# Shaping a Minibinder for Quinol Monooxygenase YgiN

A glutamate lies among the hydrophobic side chains on the strands of quinol monooxygenase YgiN, a target from the Terrabacteria group. Neighboring helices and a long loop complete the site around it.

Target sequence: MLIIAGSLRVAPEDRDGYVASLDNLIRTTRAKPGCLDFVIAADPVDPGRVNLLERWESEELLAAHQATADVPEPVTEILTDTVRKYSIASVGPVF

Starting sequence of the 86-residue helical minibinder: MLEAAIRAAKEALKLGKEFEAKEGARGIYMDIFRAHMLGMKAQRILEEAEEMRRKGIGDEEKIRSYLENALKLITILKRQLRKLAQ

All structures and effects here come from comparing computed complexes, not from measurement. Each round makes substitutions in the current lead, the best binder so far.

## Round 1: Positions 21, 25, 31 and 40

Ala21Glu, Ala25Lys, Asp31Tyr and Met40Ala together likely make a much tighter binder than the starting design. On binder helix 2, Asp31 only grazes target Pro74 and Ile78. Tyr31 rests against both and hydrogen-bonds to the Ile78 backbone, as suits a ring with a polar tip.

Binder Ala40 keeps methionine's contact with target Ala67, while positions 21 and 25, on helix 1, make no lasting contact. Tyr31 is a plausible source of the gain, although it is not tested alone. All four substitutions carry forward.

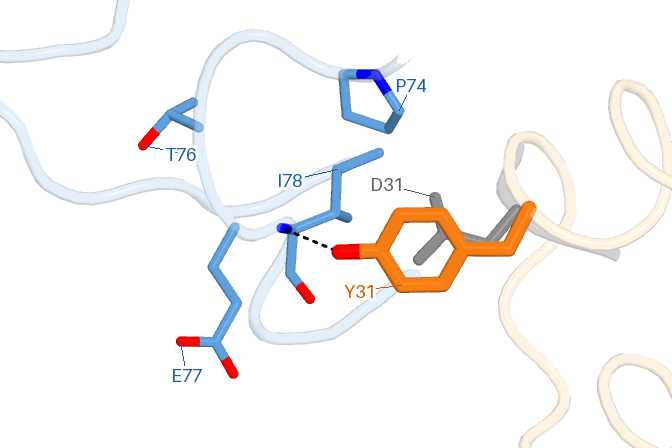
Asp31Tyr, with the old side chain in gray, the new one in orange, and target Pro74, Thr76, Glu77 and Ile78 in blue. Each close-up shows one of several predicted models, with close polar atoms joined by dashes; the text follows the consensus of the predictions, so the two can differ.

## Round 2: Position 29

For Tyr29Val, the model predicts greatly impaired binding. Tyr29, on binder helix 2, nestles against target Ile4, Leu52 and Val83 and hydrogen-bonds to Glu54, the glutamate among them. Valine retains only a backbone hydrogen bond to target Asp81, apparently being too short to reach the rest. Tyrosine stays.

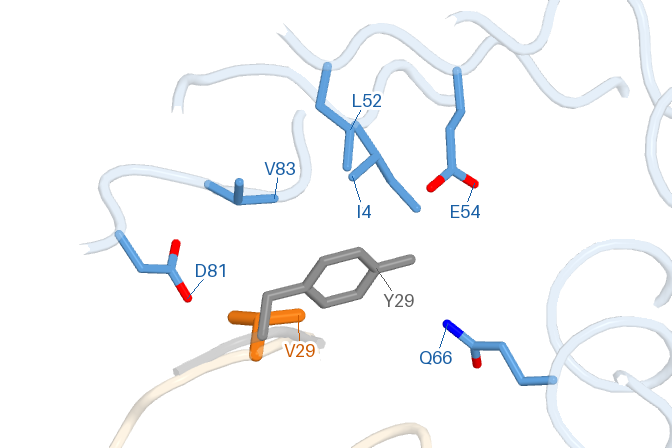
Tyr29Val beside target Ile4, Leu52, Glu54, Asp81 and Val83.

## Round 3: Position 40

Think of Ala40Phe as a large downgrade to predicted binding. The ring touches target Gln66 as well as Ala67, and binder Met37 gains loop contacts. However, binder His36 leaves target Gln66, and binder Arg44 loses its hydrogen bond to the target Ala67 backbone. The bulk may displace these neighbors, and the lead keeps alanine.

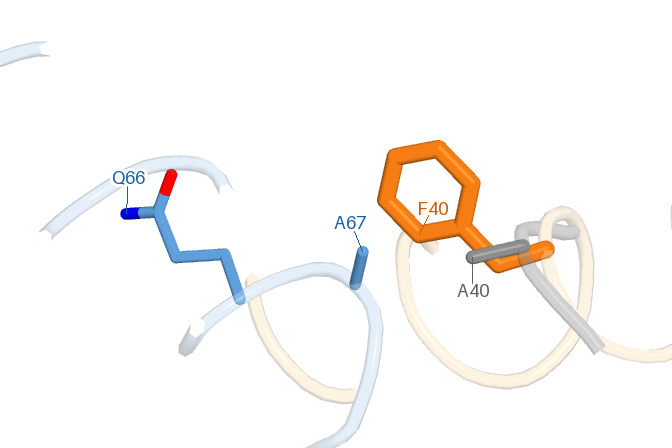
Ala40Phe beside target Gln66 and Ala67.

## Round 4: Positions 24, 28 and 39

Given Gly24Glu, Ile28Leu and Gly39Arg, predicted binding rises. In the binder's loop, residue 28 shifts from target Ile78 and Thr80 to Thr80 and Asp81. Binder Arg34 also gains a hydrogen bond to the target Val71 backbone.

Binder positions 24 and 39 have no persistent target partner, but replacing flexible glycines may steady their helices. The contributions cannot be separated, and all three substitutions enter the lead.

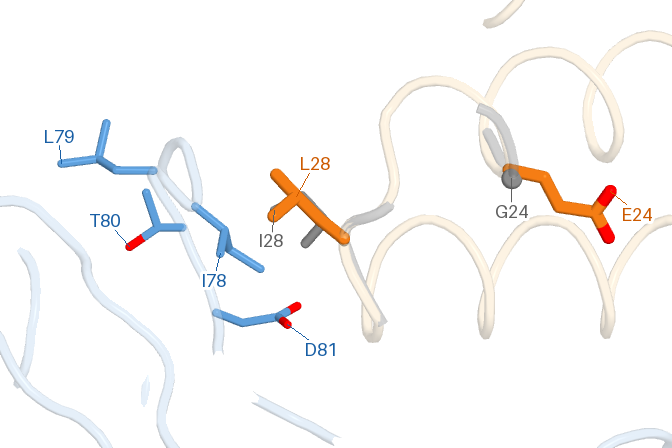
Ile28Leu and Gly24Glu, shown with target Ile78, Leu79, Thr80 and Asp81.

## Round 5: Position 72

With Lys72Ser, the binder is expected to grip the target about as well as the current lead. Neither side chain at this helix 3 position engages the target consistently, which probably explains the indifference. Lysine is retained.

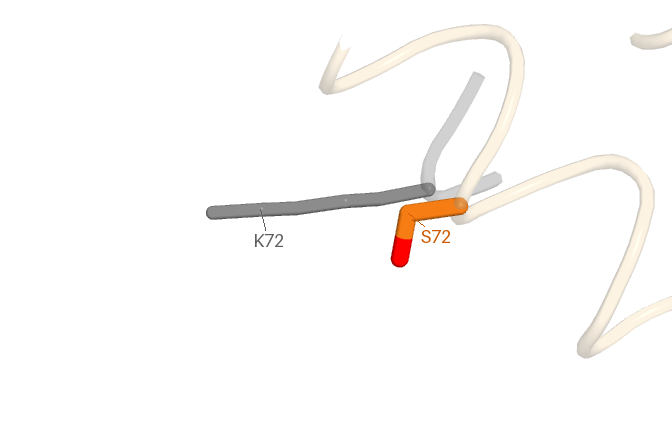
Lys72Ser, with no target residue near enough to draw.

## Round 6: Position 34

Against the current lead, Arg34Lys ranks far lower for predicted binding. Arg34, on binder helix 2, lies along target Val71, Pro72 and Glu73 and hydrogen-bonds to the Val71 backbone. Lysine forms a salt bridge with Glu73 but gives up that hydrogen bond and the Pro72 contact. Charge alone seems unable to replace arginine's longer, broader side chain, which stays.

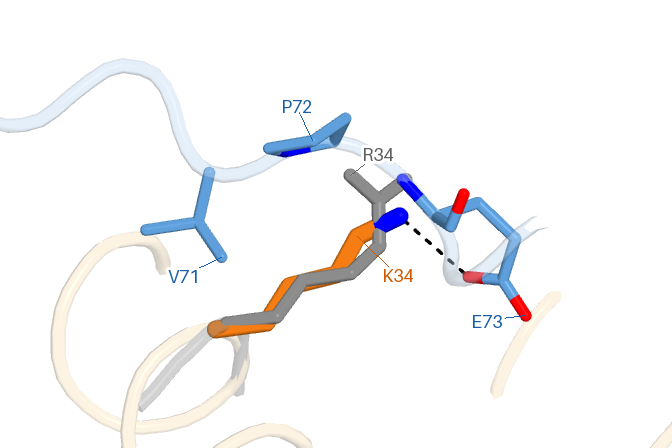
Arg34Lys beside target Val71, Pro72 and Glu73.

## Round 7: Positions 29, 33 and 34

Tyr29Phe, Phe33Leu and Arg34Phe likely make a looser binder than the current lead. Lacking a hydroxyl, binder Phe29 cannot hydrogen-bond to target Glu54, and it also loses Ile4. Binder Leu33 keeps target Gln66 and Val71 but releases His65 and Ala69. Binder Phe34 reaches target Pro74 while forfeiting the Val71 hydrogen bond. The missing polar contacts may explain the decline, and the set is dropped.

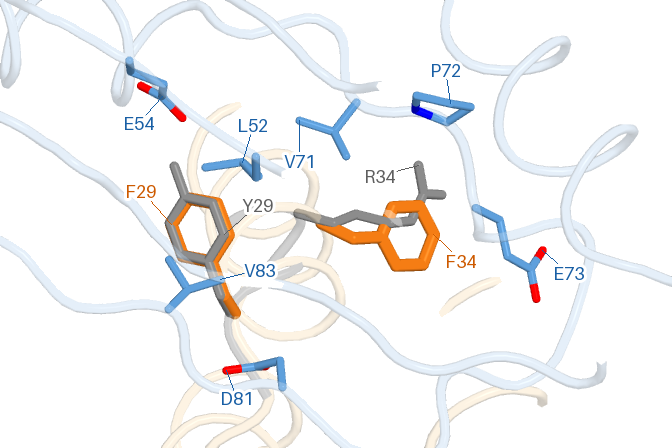
Tyr29Phe and Arg34Phe, shown with target Leu52, Glu54, Val71, Glu73 and Val83.

## Round 8: Position 33

The computed result for Phe33Glu is impaired binding. Phe33, on binder helix 2, sits against target His65, Gln66, Ala69 and Val71. Glutamate abandons that packing and brings a negative charge near target Glu54. Lost packing and repulsion probably both contribute, and the lead is unchanged.

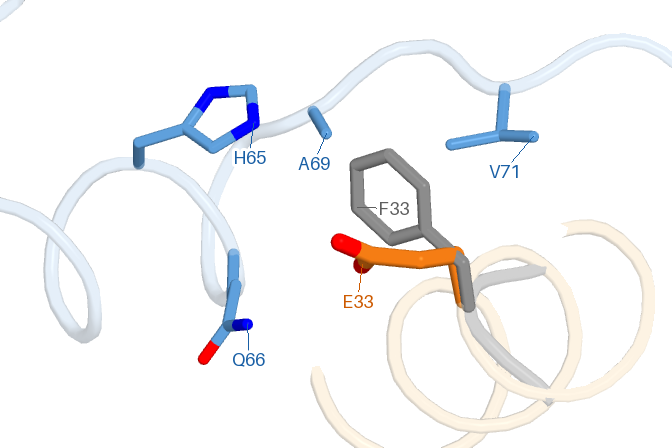
Phe33Glu beside target His65, Gln66, Ala69 and Val71.

## Round 9: Positions 31, 33 and 37

Tyr31Ala, Phe33Leu and Met37Gln amount to a large predicted downgrade. Binder Ala31 loses all of tyrosine's contacts with target Pro74 and Ile78, and binder Leu33 loses target His65. Farther along helix 2, residue 37 moves from target Val71 to Ala69 and Asp70. Removing the tyrosine is a reasonable suspect, though not an isolated one. The combination is discarded.

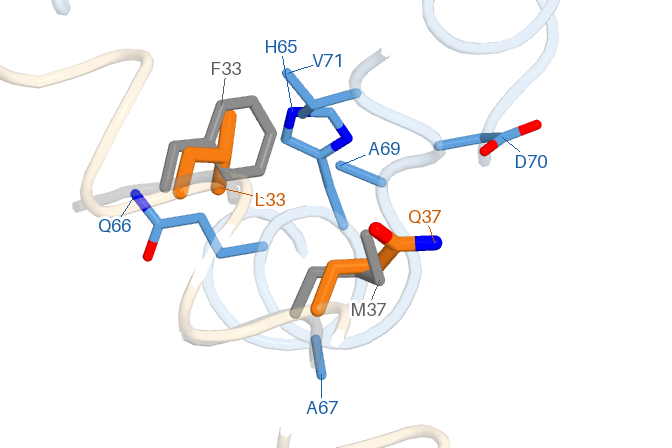
Phe33Leu and Met37Gln beside target His65, Gln66, Ala69, Asp70 and Val71.

## Round 10: Positions 28, 33 and 44

Given Leu28Met, Phe33Arg and Arg44Val, modelled binding drops sharply. Binder Met28 trades target Asp81 for Ile78 and Leu79. Binder Arg33 forms a salt bridge with target Glu54, hydrogen-bonds to His65 and touches Phe38, but leaves Gln66 and Ala69. On binder helix 2, Val44 cannot supply arginine's hydrogen bond to the target Ala67 backbone.

Burying a charge strips it of water, a cost that a salt bridge may not repay, although the other substitutions could also be responsible. None is kept.

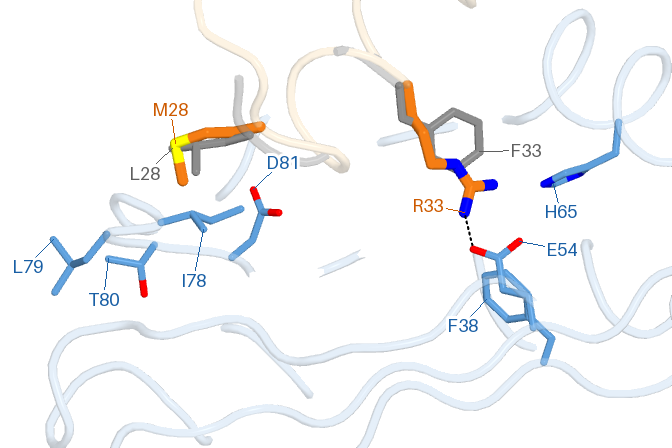
Phe33Arg and Leu28Met, shown with target Phe38, Glu54, His65, Ile78 and Thr80.

## Round 11: Positions 29, 33 and 34

With Tyr29Phe, Phe33Ala and Arg34Tyr, the binder is predicted to grip the target less well. Its Phe29 again loses target Glu54 and Ile4, and its small Ala33 reaches only target Val71. Binder Tyr34 covers the target loop from Val71 to Pro74 without arginine's hydrogen bond. The added ring contact apparently fails to offset these losses, so the lead stands.

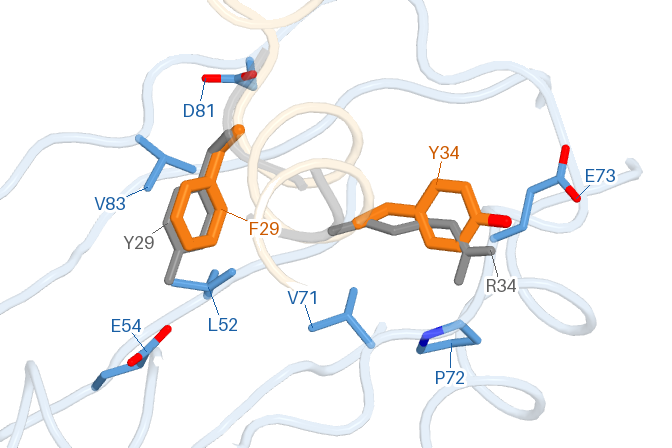
Tyr29Phe and Arg34Tyr, shown with target Leu52, Glu54, Val71, Glu73 and Val83.

## Round 12: Positions 27, 28, 31 and 34

The variant with Gly27Asn, Leu28Tyr, Tyr31Met and Arg34Lys ranks far below the current lead for predicted binding. It alters the binder loop beside target Thr80 and Asp81, along with two helix 2 residues that hold the target's long loop. The variant cannot be placed reliably on the target, so no new contacts are available to explain the result. It is set aside.

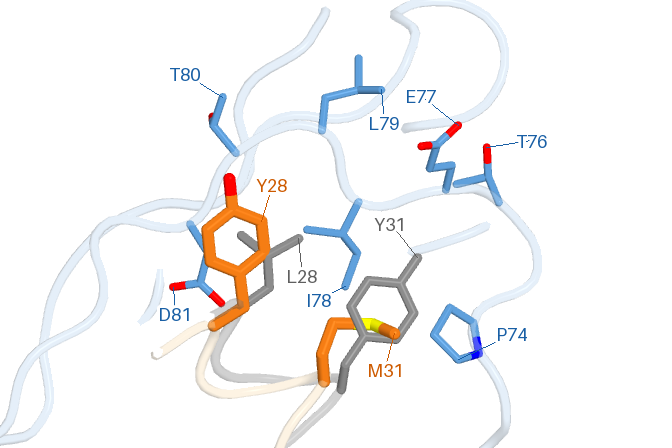
Leu28Tyr and Tyr31Met, shown with target Pro74, Ile78, Thr80 and Asp81.

## Round 13: Position 28

Leu28Val likely makes a looser binder. Leucine lies against target Thr80 and Asp81, whereas valine meets only Ile78. Binder Phe33 gains target Leu25, but binder Arg34 loses its hydrogen bond to target Val71. The shorter side chain may fail to reach the target strand, and leucine remains.

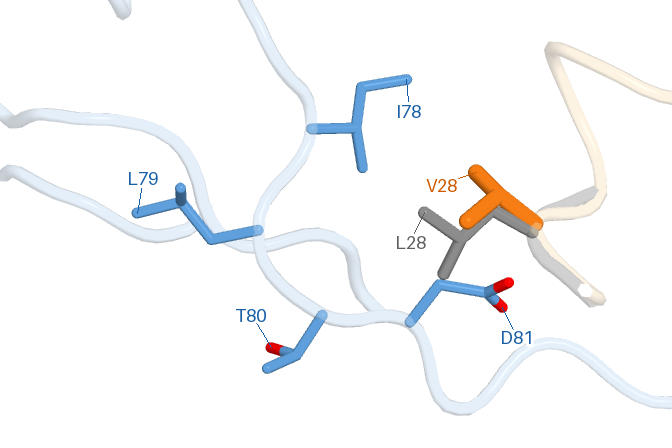
Leu28Val beside target Ile78, Leu79, Thr80 and Asp81.

## Round 14: Position 34

For Arg34Trp, the model predicts severely impaired binding. Tryptophan keeps arginine's packing partners and adds target Pro74, but it lacks the positive charge and the hydrogen bond to target Val71. A rigid, neutral ring seems a poor match for the loop carrying target Glu73, even when it touches more residues. Arginine stays.

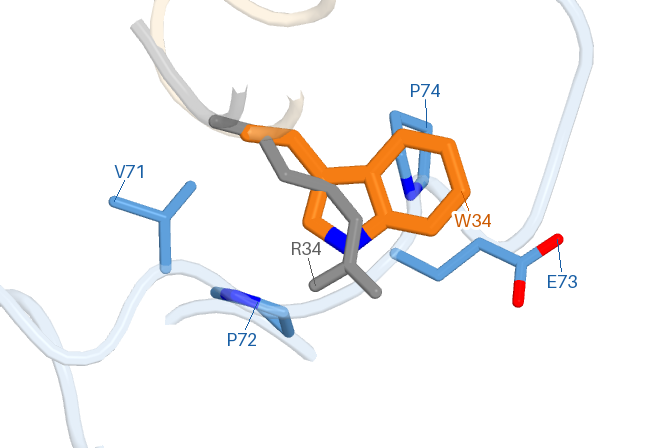
Arg34Trp beside target Val71, Pro72, Glu73 and Pro74.

## Round 15: Position 33

Think of Phe33Leu alone as a predicted upgrade to binding. Leucine releases target His65 but keeps Gln66, Ala69 and Val71. Binder Leu28 gains target Ile78, and binder Met37 exchanges target Val71 for Ala67 and Thr68. A smaller hydrophobic side chain may let the helix settle more comfortably.

Leu33 joins the lead. Its benefit here suggests that the accompanying substitutions drive the declines in rounds 7 and 9.

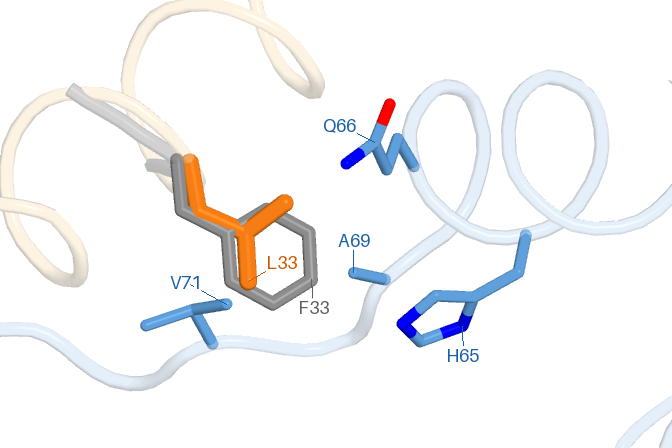
Phe33Leu beside target His65, Gln66, Ala69 and Val71.

## Round 16: Positions 29, 31, 33 and 71

Given Tyr29Phe, Tyr31Arg, Leu33Ala and Leu71Glu, computed binding drops. Binder Phe29 loses target Glu54 and Ile4, while binder Arg31 keeps target Pro74 but loses Ile78. Binder Ala33 scarcely reaches target Val71, and binder Met37 leaves target Ala67 through Ala69. Position 71, on binder helix 3, has no stable contact in either form. The damage appears spread along helix 2, and the set is rejected.

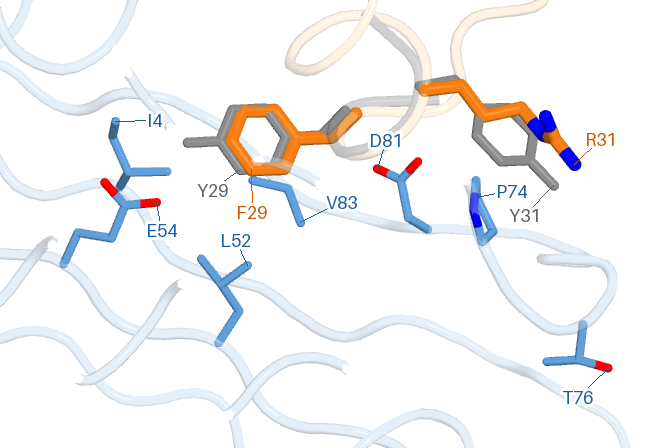
Tyr29Phe and Tyr31Arg, shown with target Ile4, Leu52, Glu54, Pro74 and Val83.

## Round 17: Positions 29, 79, 80 and 83

With Tyr29His, Arg79His, Gln80Leu and Lys83His, the predicted grip is much weaker. Binder His29 keeps target Asp81 and Val83 but loses Ile4, Leu52 and Glu54. On binder helix 3, the substitutions remove the salt bridges of Arg79 and Lys83 and the hydrogen bond of Gln80, all to target Glu73. Binder Arg34 now pairs with that glutamate instead. Either region could account for the fall, and the lead is retained.

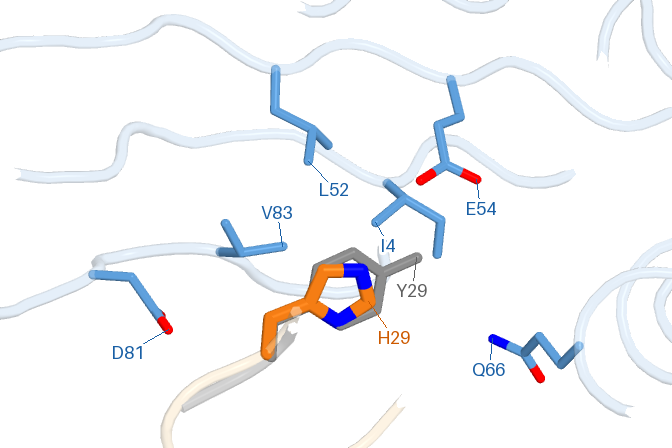
Tyr29His beside target Ile4, Leu52, Glu54, Asp81 and Val83.

## Round 18: Positions 28, 34, 40 and 44

Compared with the current lead, the variant with Leu28Ile, Arg34Lys, Ala40Leu and Arg44Met ranks far lower for predicted binding. Binder Ile28 and Leu40 keep their predecessors' partners, but binder Met44 loses the hydrogen bond to target Ala67. Binder Lys34 gains a hydrogen bond to the target Val71 backbone, which Arg34 lacks in this lead, yet leaves target Glu73, as does binder Arg79. The Val71 bond therefore seems insufficient by itself. Nothing carries forward.

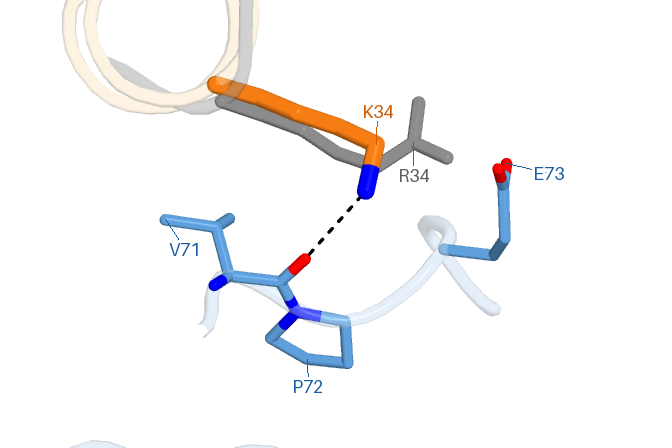
Arg34Lys beside target Val71, Pro72 and Glu73.

## Round 19: Positions 28, 31, 37 and 44

Leu28Gly, Tyr31Gly, Met37Asn and Arg44Asn likely make a far looser binder. The glycines give up packing against target Pro74, Ile78 and Thr80. Binder Asn37 hydrogen-bonds to the target Ala69 backbone but leaves Ala67 and Thr68, and binder Asn44 loses the bond to target Ala67. New polar contacts, including a salt bridge from binder Lys41 to target Asp70, apparently cannot replace so much packing. The lead stands.

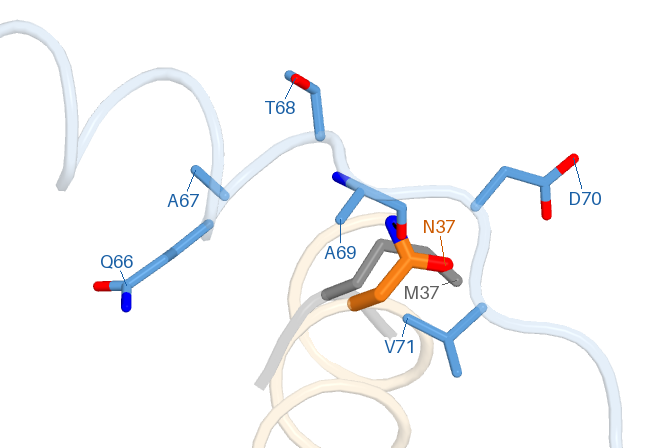
Met37Asn beside target Ala67, Thr68, Ala69 and Asp70.

## The final design

The best design is the lead from round 15, which is predicted to bind far better than the start. It carries Ala21Glu, Gly24Glu, Ala25Lys, Ile28Leu, Asp31Tyr, Phe33Leu, Gly39Arg and Met40Ala, and its interface is modelled with confidence.

Final sequence: MLEAAIRAAKEALKLGKEFEEKEEKRGLYMYILRAHMLRAKAQRILEEAEEMRRKGIGDEEKIRSYLENALKLITILKRQLRKLAQ

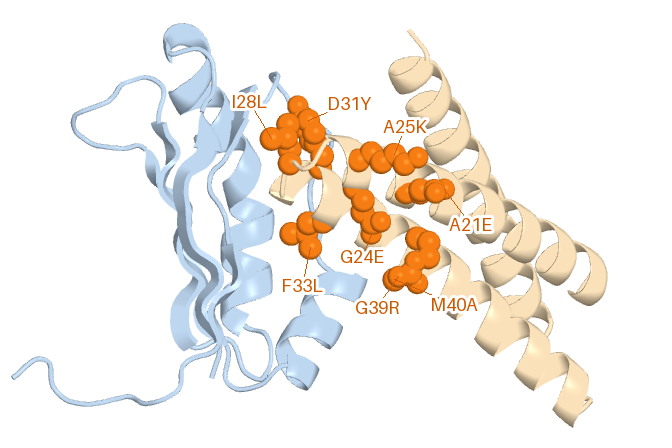
The final complex, with the target in pale blue, the binder in pale orange, and side chains that differ from the start as orange spheres.

## What this target wants

The predictions favor an interface carried by binder helix 2. Tyrosine at 29 fits target Ile4, Leu52 and Val83 while bonding to Glu54. Arginine at 34 lies along target Val71 and Glu73, and leucine at 33 outperforms phenylalanine. Position 40 suits a small alanine against target Ala67, and loop position 28 favors leucine over valine.

Combined substitutions give less direct support to tyrosine at 31 against target Pro74 and Ile78, methionine at 37, and arginine at 44 for the target Ala67 backbone. The same holds for binder Arg79, Gln80 and Lys83, which surround target Glu73 with positive charge and hydrogen bonding.

The predictions disfavor short side chains at 28 and 29, negative charge at 33, lysine or tryptophan at 34, and a bulky ring at 40, even where the replacement makes new contacts of its own.